# Mutations in a minibinder against a plant NADP-dependent oxidoreductase domain

A glycine on one of the target's strands lay against a phenylalanine of the starting binder, its lack of a side chain leaving room for the aromatic ring. The target was an NADP-dependent oxidoreductase domain-containing protein from green plants, and the binder was a 67-residue miniprotein. None of the designs was made or assayed; all structures and binding effects are predictions.

Target sequence: MQVIAETLPALQKLKETGLVRYIGITGLPLKIFKYILDRVEPGVVNAVLSYCHYSLNDSSLESVVPYLESKGVGIINASLLSMGLLTEQGPPAWHPAPHEVKAACRRAAEYAQAHGSNISQLAIKWALQNESITSHLIGFSKPQQVYDNVETVMTALTADEKKVLDEVLKILAPVHNTTWPSGRPENN

Starting binder: SRRRRRVIFLPPDDDDDDSLDSFLNLLSSDVSVFVIVEDDDTGVLRMIVANPDSVASFSVFVVVFDD

Modelled complex:
Amino acid sequence: MQVIAETLPALQKLKETGLVRYIGITGLPLKIFKYILDRVEPGVVNAVLSYCHYSLNDSSLESVVPYLESKGVGIINASLLSMGLLTEQGPPAWHPAPHEVKAACRRAAEYAQAHGSNISQLAIKWALQNESITSHLIGFSKPQQVYDNVETVMTALTADEKKVLDEVLKILAPVHNTTWPSGRPENN
Amino acid sequence: SRRRRRVIFLPPDDDDDDSLDSFLNLLSSDVSVFVIVEDDDTGVLRMIVANPDSVASFSVFVVVFDD
Repeated sequence: MQVIAETLPALQKLKETGLVRYIGITGLPLKIFKYILDRVEPGVVNAVLSYCHYSLNDSSLESVVPYLESKGVGIINASLLSMGLLTEQGPPAWHPAPHEVKAACRRAAEYAQAHGSNISQLAIKWALQNESITSHLIGFSKPQQVYDNVETVMTALTADEKKVLDEVLKILAPVHNTTWPSGRPENN
Repeated sequence: SRRRRRVIFLPPDDDDDDSLDSFLNLLSSDVSVFVIVEDDDTGVLRMIVANPDSVASFSVFVVVFDD
């Protein structure tokens, strides 16, 4: 299905009838957002969702924020936990990141735990402090965690958490902005 | 200038593993489209995500906060 030629025009018609409120695009490589947004009418796409490029281990989304704003699109950051890299449990076995990224994120999670912090809470609070990105998406694995997750969102980094975060960022620095190919040739 | 901030929560549905697996599978594609729809009766927002191989629908709720 051709996203530019067929899908987005069809969704725009649905939005004009009131059946669809907002239209968005999402994908792994940041360059796909520029490719699509340069080739569609202004106002068709309301938002982009980035899921790997704004977290403790990758902040490359920041470099495209001015472009995205110039296109009048909202930016949704779904990258906060890097698809599980930034959790105490660790990522699913199928996670596409290179070994060195997985290893650094594991070390960062272990460092945080050893110093009284939770890597996921640090990652969420860090992302929420950036005023350039104002919309974030967070998934849950268990419904009973709703109150804990809302509390994390509403609570700022403590002084102790800031100290731990500084060291976590040093652990992650050698792999900062490391990405991986998707299953599509244009990503390479 | 300061911006209002939003956090969009994607809770698991009744079939927890299937919904999360469907969302993650859609994210493995080069590009997907999504739409946000609102249920007129309840005001609940749904996110529908699709690529050439699949489509999935998720309930969402939004927390808005100021700095």

In the starting model, the binder's first strand paired with target residues Thr134 to Phe140, and its second with Arg21 to Thr26. Each step mutated the current lead, initially this design, and was compared with it.

## Step 1: L24Y/F34L

L24Y/F34L was predicted to be deleterious and was discarded. Binder Leu24, in the helix, had made no steady contact, whereas Phe34, on the second strand, had lain against target Gly24, Ile25, Thr26, Ala47, Leu49 and Ile76. Leucine may have underfilled this patch, but the mutant could not be placed reliably, so neither mutation could be singled out.

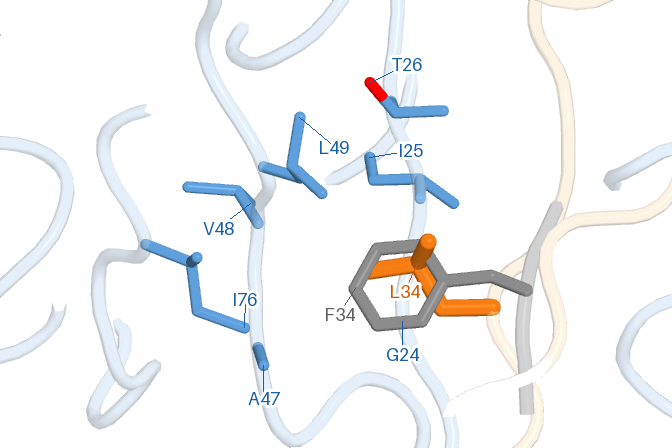
F34L beside target Gly24, Ile25, Ala47 and Leu49, with the old side chain gray, the new one orange and target residues blue. Each close-up shows one of several predicted models, with close polar atoms joined by dashes; the discussion ignores those that don't recur across predictions.

## Step 2: D16N/S29A

The prediction for D16N/S29A was neutral, and the current lead stayed. Binder loop position 16 had no steady contact with either side chain. At loop position 29, serine had grazed target Tyr51, and alanine merely brushed Gly183 and Arg184. Neither the lost charge nor the lost hydroxyl appeared to have had an important partner.

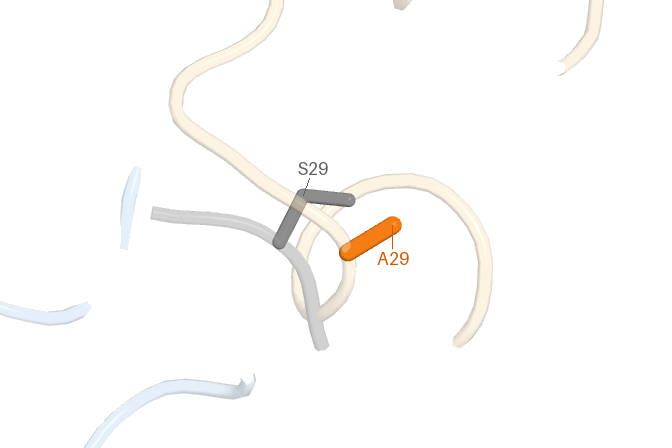
S29A, with no target residue near enough to be drawn.

## Step 3: F34I/V35R

F34I/V35R came out behind in the prediction and was dropped. No dependable binding mode emerged. On the binder's second strand, a branched side chain replaced the flat Phe34 ring, and a long, charged one replaced Val35, which had nestled against target Leu11 and Val20. Either could have disturbed this nonpolar surface.

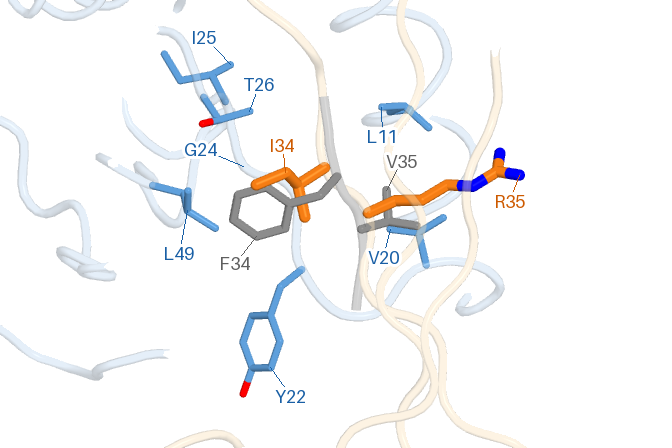
F34I/V35R near target Leu11, Val20, Gly24 and Leu49.

## Step 4: R5D/R6Q

R5D/R6Q was not kept, being predicted to be deleterious. On the binder's first strand, Arg5 had hydrogen-bonded to the backbone of target Leu128, and Arg6 had paired through its backbone with Thr134 and His136. The mutant's position was uncertain. An aspartate at position 5 may have been unwelcome near backbone carbonyls and target Glu131.

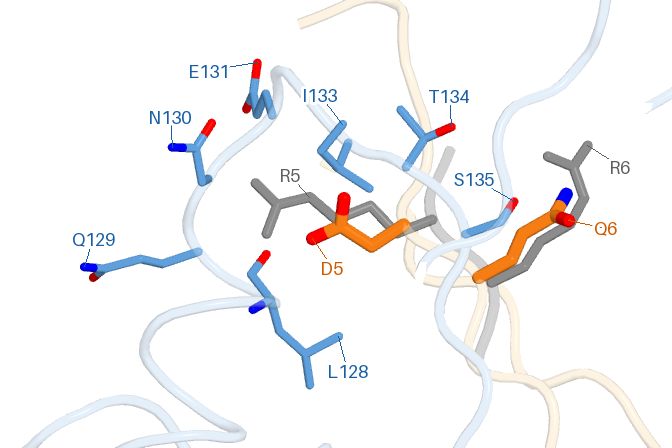
R5D/R6Q near target Leu128, Glu131, Thr134 and Ser135.

## Step 5: R6M/I8Q/V33A/F34Y

R6M/I8Q/V33A/F34Y fell behind in the prediction and was set aside. Both pairing strands were altered, and no reliable complex resulted. Besides replacing binder Arg6 and adding a hydroxyl to Phe34, the mutations put a polar group where Ile8 had met target Ile76 and Leu137, and shortened Val33, which had touched Val3, Thr7 and Leu11. Poorer hydrophobic packing was a plausible cause.

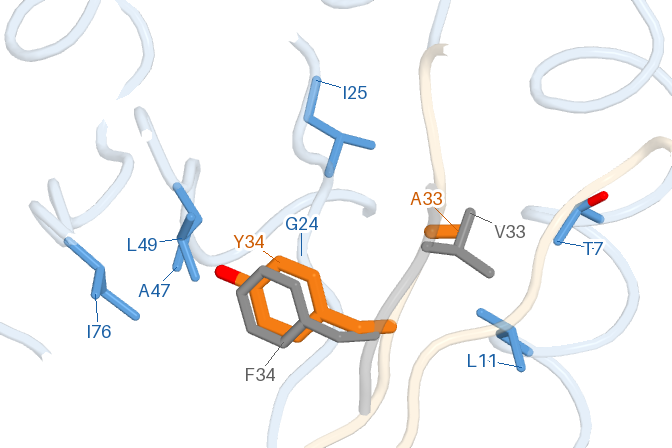
V33A/F34Y near target Thr7, Leu11, Gly24 and Leu49.

## Step 6: L24F/N25H

L24F/N25H was predicted to be beneficial and became the current lead. Neither helix position had previously held a steady contact. Binder Phe24 now rested on target Thr26, Leu49 and Tyr51, and His25 on Trp94, suggesting that the larger rings reached surface that leucine and asparagine had missed.

Nearby, binder Leu20 gained contact with target Leu137, and Asp21 hydrogen-bonded to Ser79 and touched Met83. Binder Leu27 lost its hold on target Tyr51, and Asp30 its packing against Arg184.

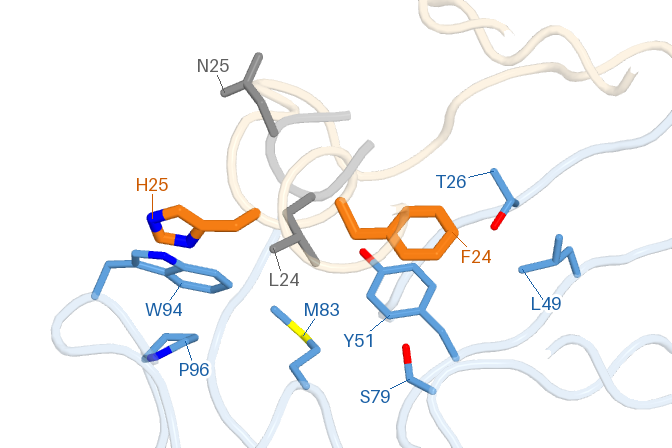
L24F/N25H among target Thr26, Leu49, Tyr51 and Trp94.

## Step 7: P11R/E38D

P11R/E38D came out ahead in the prediction and was carried forward. Binder Pro11, on the first strand, had only skimmed target Phe140, whereas arginine lay against it, as suits a long cationic side chain beside an aromatic ring. On the second strand, Glu38 had no steady contact in the current lead, and aspartate just reached target Arg21. The Phe140 contact may have offset binder Phe9 leaving target Val153 and Pro12 leaving Lys142 and Pro143.

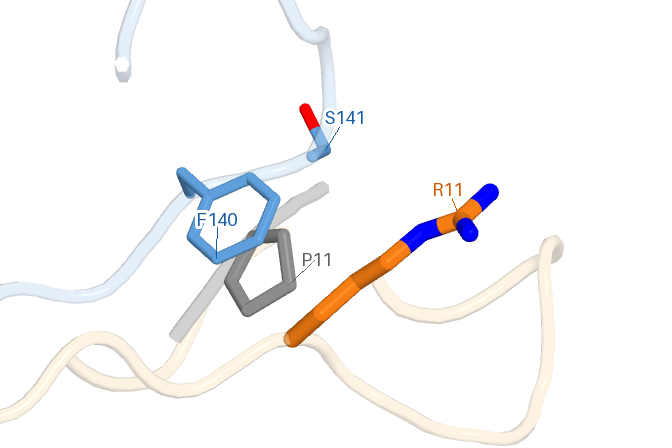
P11R beside target Phe140 and Ser141.

## Step 8: R11P/H25N

R11P/H25N was predicted to be strongly deleterious and was rejected. It removed the binder side chains that had met target Phe140 and Trp94, and the binder could no longer be positioned with confidence. Both restored residues had been present in the starting design, so these contacts did not fully explain the size of the loss.

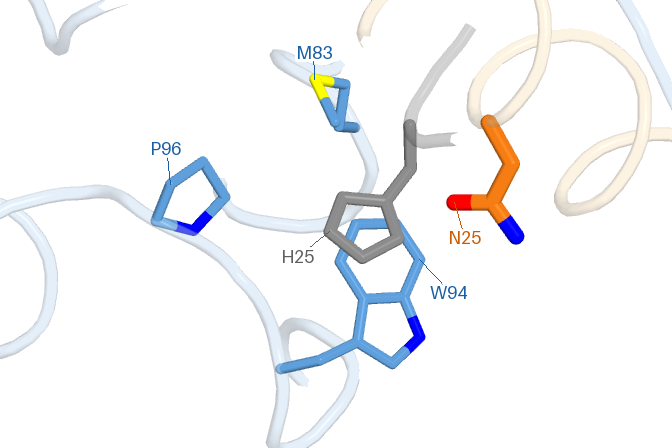
H25N near target Met83, Trp94 and Pro96.

## Step 9: I8R/F34E

I8R/F34E came out far behind in the prediction, leaving the current lead in place. Binder Ile8 had covered target Ile76 and Leu137, and Phe34 the patch around Gly24 and Leu49. No trustworthy arrangement was found, probably because burying charges against these largely nonpolar surfaces is costly.

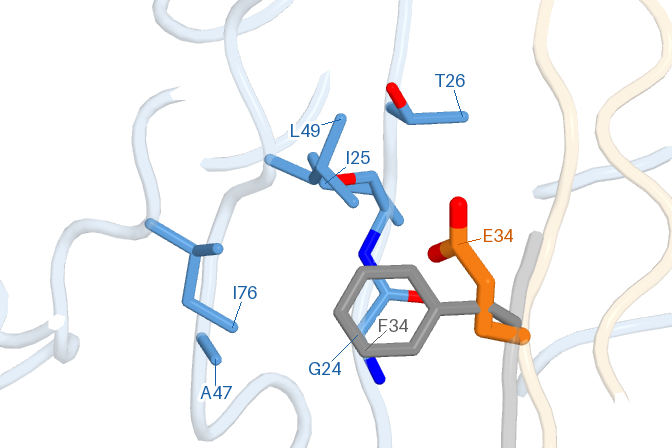
F34E against target Gly24, Ile25, Ala47 and Leu49.

## Step 10: L20P/V31E

The predicted effect of L20P/V31E was deleterious, and the pair was dropped. In the binder's helix, Pro20 lost the leucine's contact with target Leu137 and only grazed Gly139; proline also tends to disrupt helices. In the following loop, Val31 had touched target Ile32 and Ile36, whereas glutamate met Val3 and formed a salt bridge with Arg184. That ion pair apparently did not repay the losses.

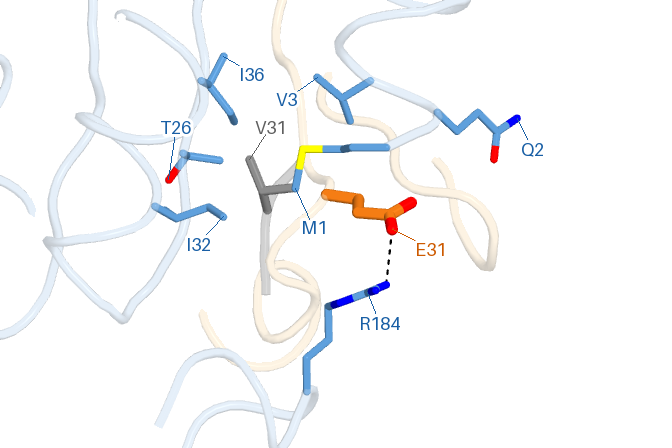
V31E near target Val3, Ile32, Ile36 and Arg184.

## Step 11: R4F/F34Y

R4F/F34Y trailed the current lead in the prediction and was not retained. Binder position 4, on the first strand, scarcely touched target Thr134 with either side chain. Tyr34 kept its backbone bond to target Gly24 and most of the ring's contacts, but lost Ala47. Binder Val33 gained target Leu8, while Met47 lost Leu49. The added hydroxyl may have fitted poorly, although the effect of Phe4 could not be separated.

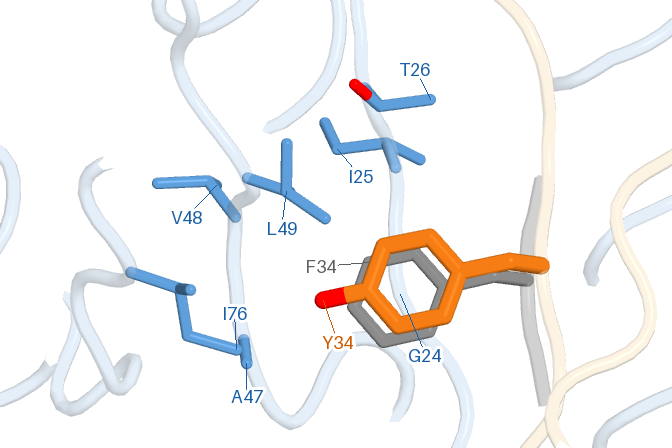
F34Y near target Gly24, Ala47 and Leu49.

## Step 12: R5Q/L10A

R5Q/L10A moved ahead in the prediction and was adopted. On the binder's first strand, Gln5 preserved the arginine's hydrogen bond to the backbone of target Leu128 and its contact with Thr134. Ala10, like leucine, touched target Leu137 and paired with Ile138 and Phe140. These unchanged contacts did not explain the gain. Elsewhere, binder Arg3 gained a salt bridge with target Glu69, and Met47 shifted from target Leu49 to Leu137.

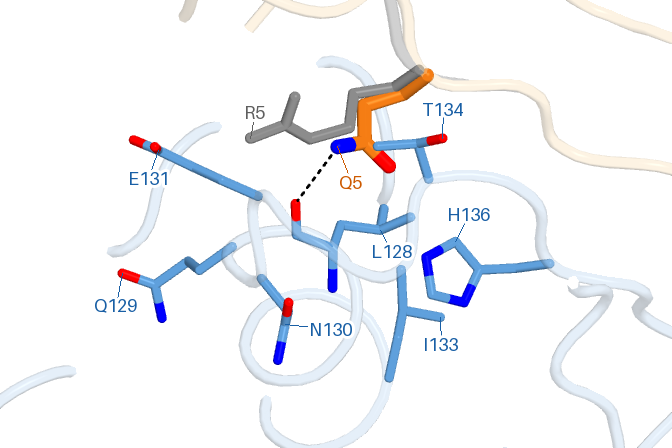
R5Q near target Leu128, Thr134 and His136.

## Step 13: Q5M/V31P/S32A/F61Y

Predicted to be beneficial, Q5M/V31P/S32A/F61Y became the current lead. Binder Met5 traded the glutamine's hydrogen bond and Thr134 contact for packing against target Leu128 and His136, a role suited to a flexible nonpolar chain. Binder Arg3 took over the bond to the Leu128 backbone, leaving target Glu69 and Thr134, and Met47 lost target Leu137.

Binder Pro31 kept target Ile32 and exchanged Ile36 for Met1, possibly also stiffening its loop. Ala32 retained the backbone bond to target Thr26, and Tyr61, on the fourth strand, stayed against Phe140. No single mutation could be credited.

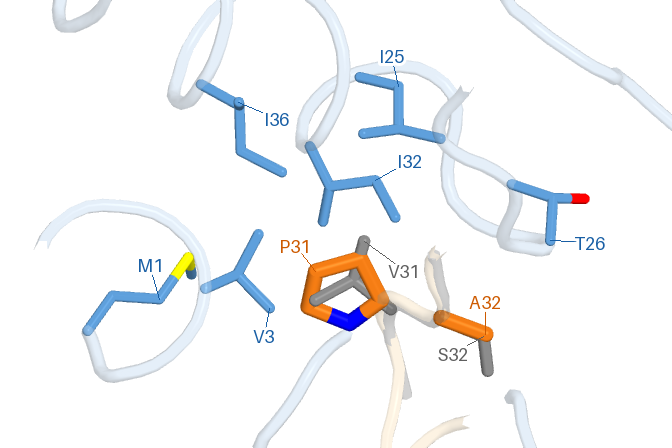
V31P/S32A near target Met1, Thr26, Ile32 and Ile36.

## Step 14: R6I/F24V

R6I/F24V was predicted to be deleterious and was discarded. Binder Ile6 preserved the arginine's strand pairing and contact with target Ser135. Val24, however, left the site that phenylalanine had occupied on target Leu49, Tyr51 and Ala78, and met Met83 and Trp94 instead.

The helix appeared to shift, with binder Leu20 and Asp21 losing target Leu137, Ser79 and Met83, while Phe23, Leu27 and Ser28 picked up Leu137, Tyr51 and Trp94, respectively. Valine may have been too small to hold it in place.

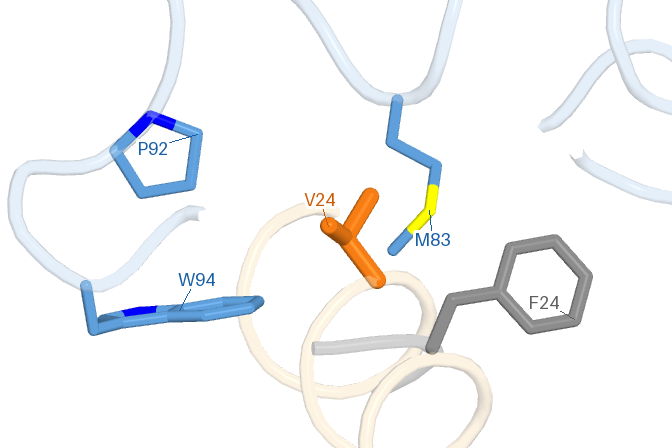
F24V near target Met83, Pro92 and Trp94, with the old binder superposed on the new pose.

## Step 15: R11K/L45I

R11K/L45I came out about level in the prediction, so the current lead stood. Binder Lys11 lay against target Phe140 as arginine had, suggesting that either long cationic side chain served. On the third strand, Leu45 had hardly touched target Arg21, and isoleucine made no steady contact.

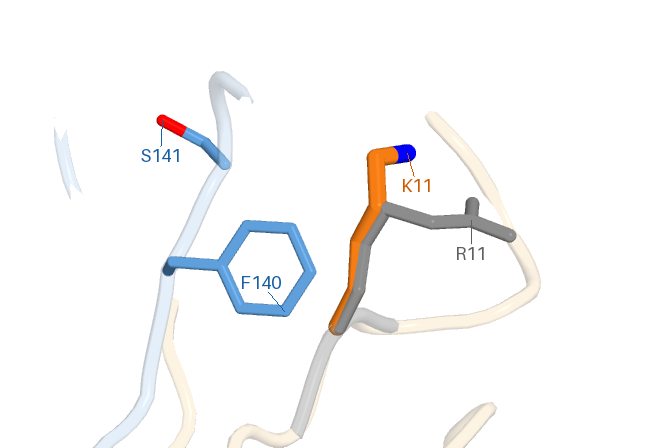
R11K beside target Phe140 and Ser141.

## Step 16: S29G/P52E

The prediction put S29G/P52E ahead, and both mutations were kept. Binder Ser29 had only brushed target Arg184 and Asn187, whereas glycine formed a backbone hydrogen bond with Leu28, perhaps through a conformation less accessible to serine or alanine. In another loop, Pro52 had grazed target Gln2; glutamate packed against it and formed a salt bridge with Arg184.

Binder Asp30 gained hydrogen bonds to the backbone of target Gly183 and Arg184, while His25 lost target Pro96 and Pro31 lost Met1.

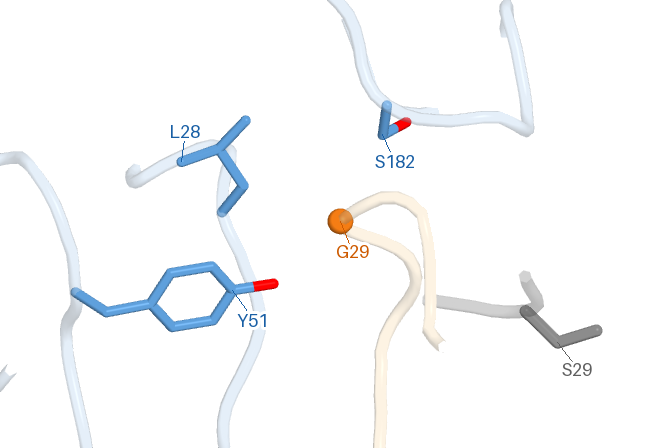
S29G near target Leu28, Tyr51 and Ser182, with the old binder superposed on the new pose.

## Step 17: M5R/H25D/S28A/Y61F

M5R/H25D/S28A/Y61F came out behind in the prediction and was not adopted. Binder Arg5 replaced the methionine's packing on target Leu128 and His136 with hydrogen bonds to the backbone of Leu128 and Gln129. Asp25 still touched target Trp94, though a carboxylate suits an aromatic face less well than histidine does. Either change may have contributed.

Binder Ala28 kept its loop's backbone bond to target Gly183, and Phe61 added Val146 to its Phe140 contact. Binder Asp30 lost packing against target Gly183, and Phe65 against Val150.

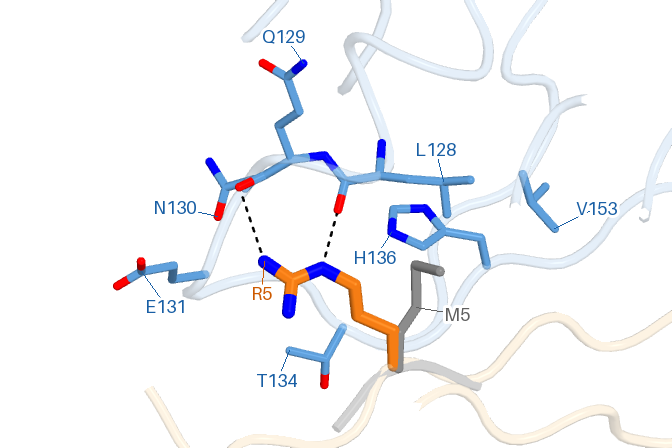
M5R near target Leu128, Gln129 and His136.

## The final design

The best design was that of step 16, which came out far ahead of the start in the prediction and had a confidently modelled interface.

Final binder: SRRRMRVIFARPDDDDDDSLDSFFHLLSGDPAVFVIVDDDDTGVLRMIVANEDSVASFSVYVVVFDD

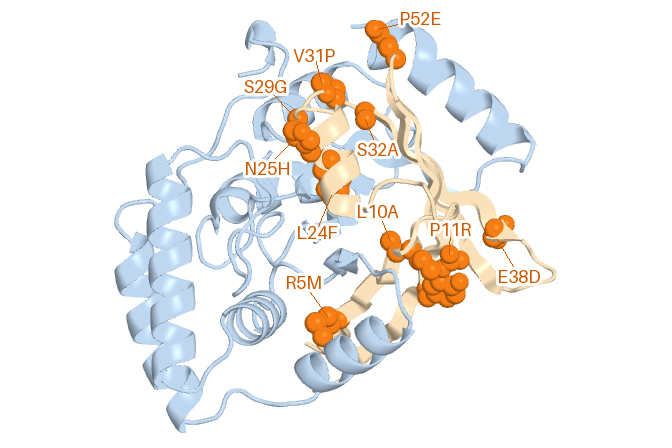
The final complex, with the target pale blue, the binder pale orange and side chains that differ from the start as orange spheres.

## What the target wants from a binder

The predictions favored two binder strands paired with the target backbone and lined with nonpolar side chains: Ile8 against target Ile76 and Leu137, Phe9 against Ile138 and Phe140, Val33 and Val35 around Leu11, and Phe34 over Gly24 and Leu49. Every variant that replaced Phe34 fell behind, although each also carried other mutations.

In the binder's helix, they favored Leu20 against target Leu137, phenylalanine at position 24 against Leu49 and Tyr51, and histidine at 25 against Trp94. Toward the edges, the leading designs had methionine at binder position 5 against target Leu128, arginine at 11 against Phe140 (lysine served about equally), glycine at 29 for backbone bonding, and acidic residues at 30 and 52 by target Arg184.

The predictions argued against charged or polar groups at binder positions 8, 34 and 35, smaller side chains at 24 and 34, and proline at helix position 20.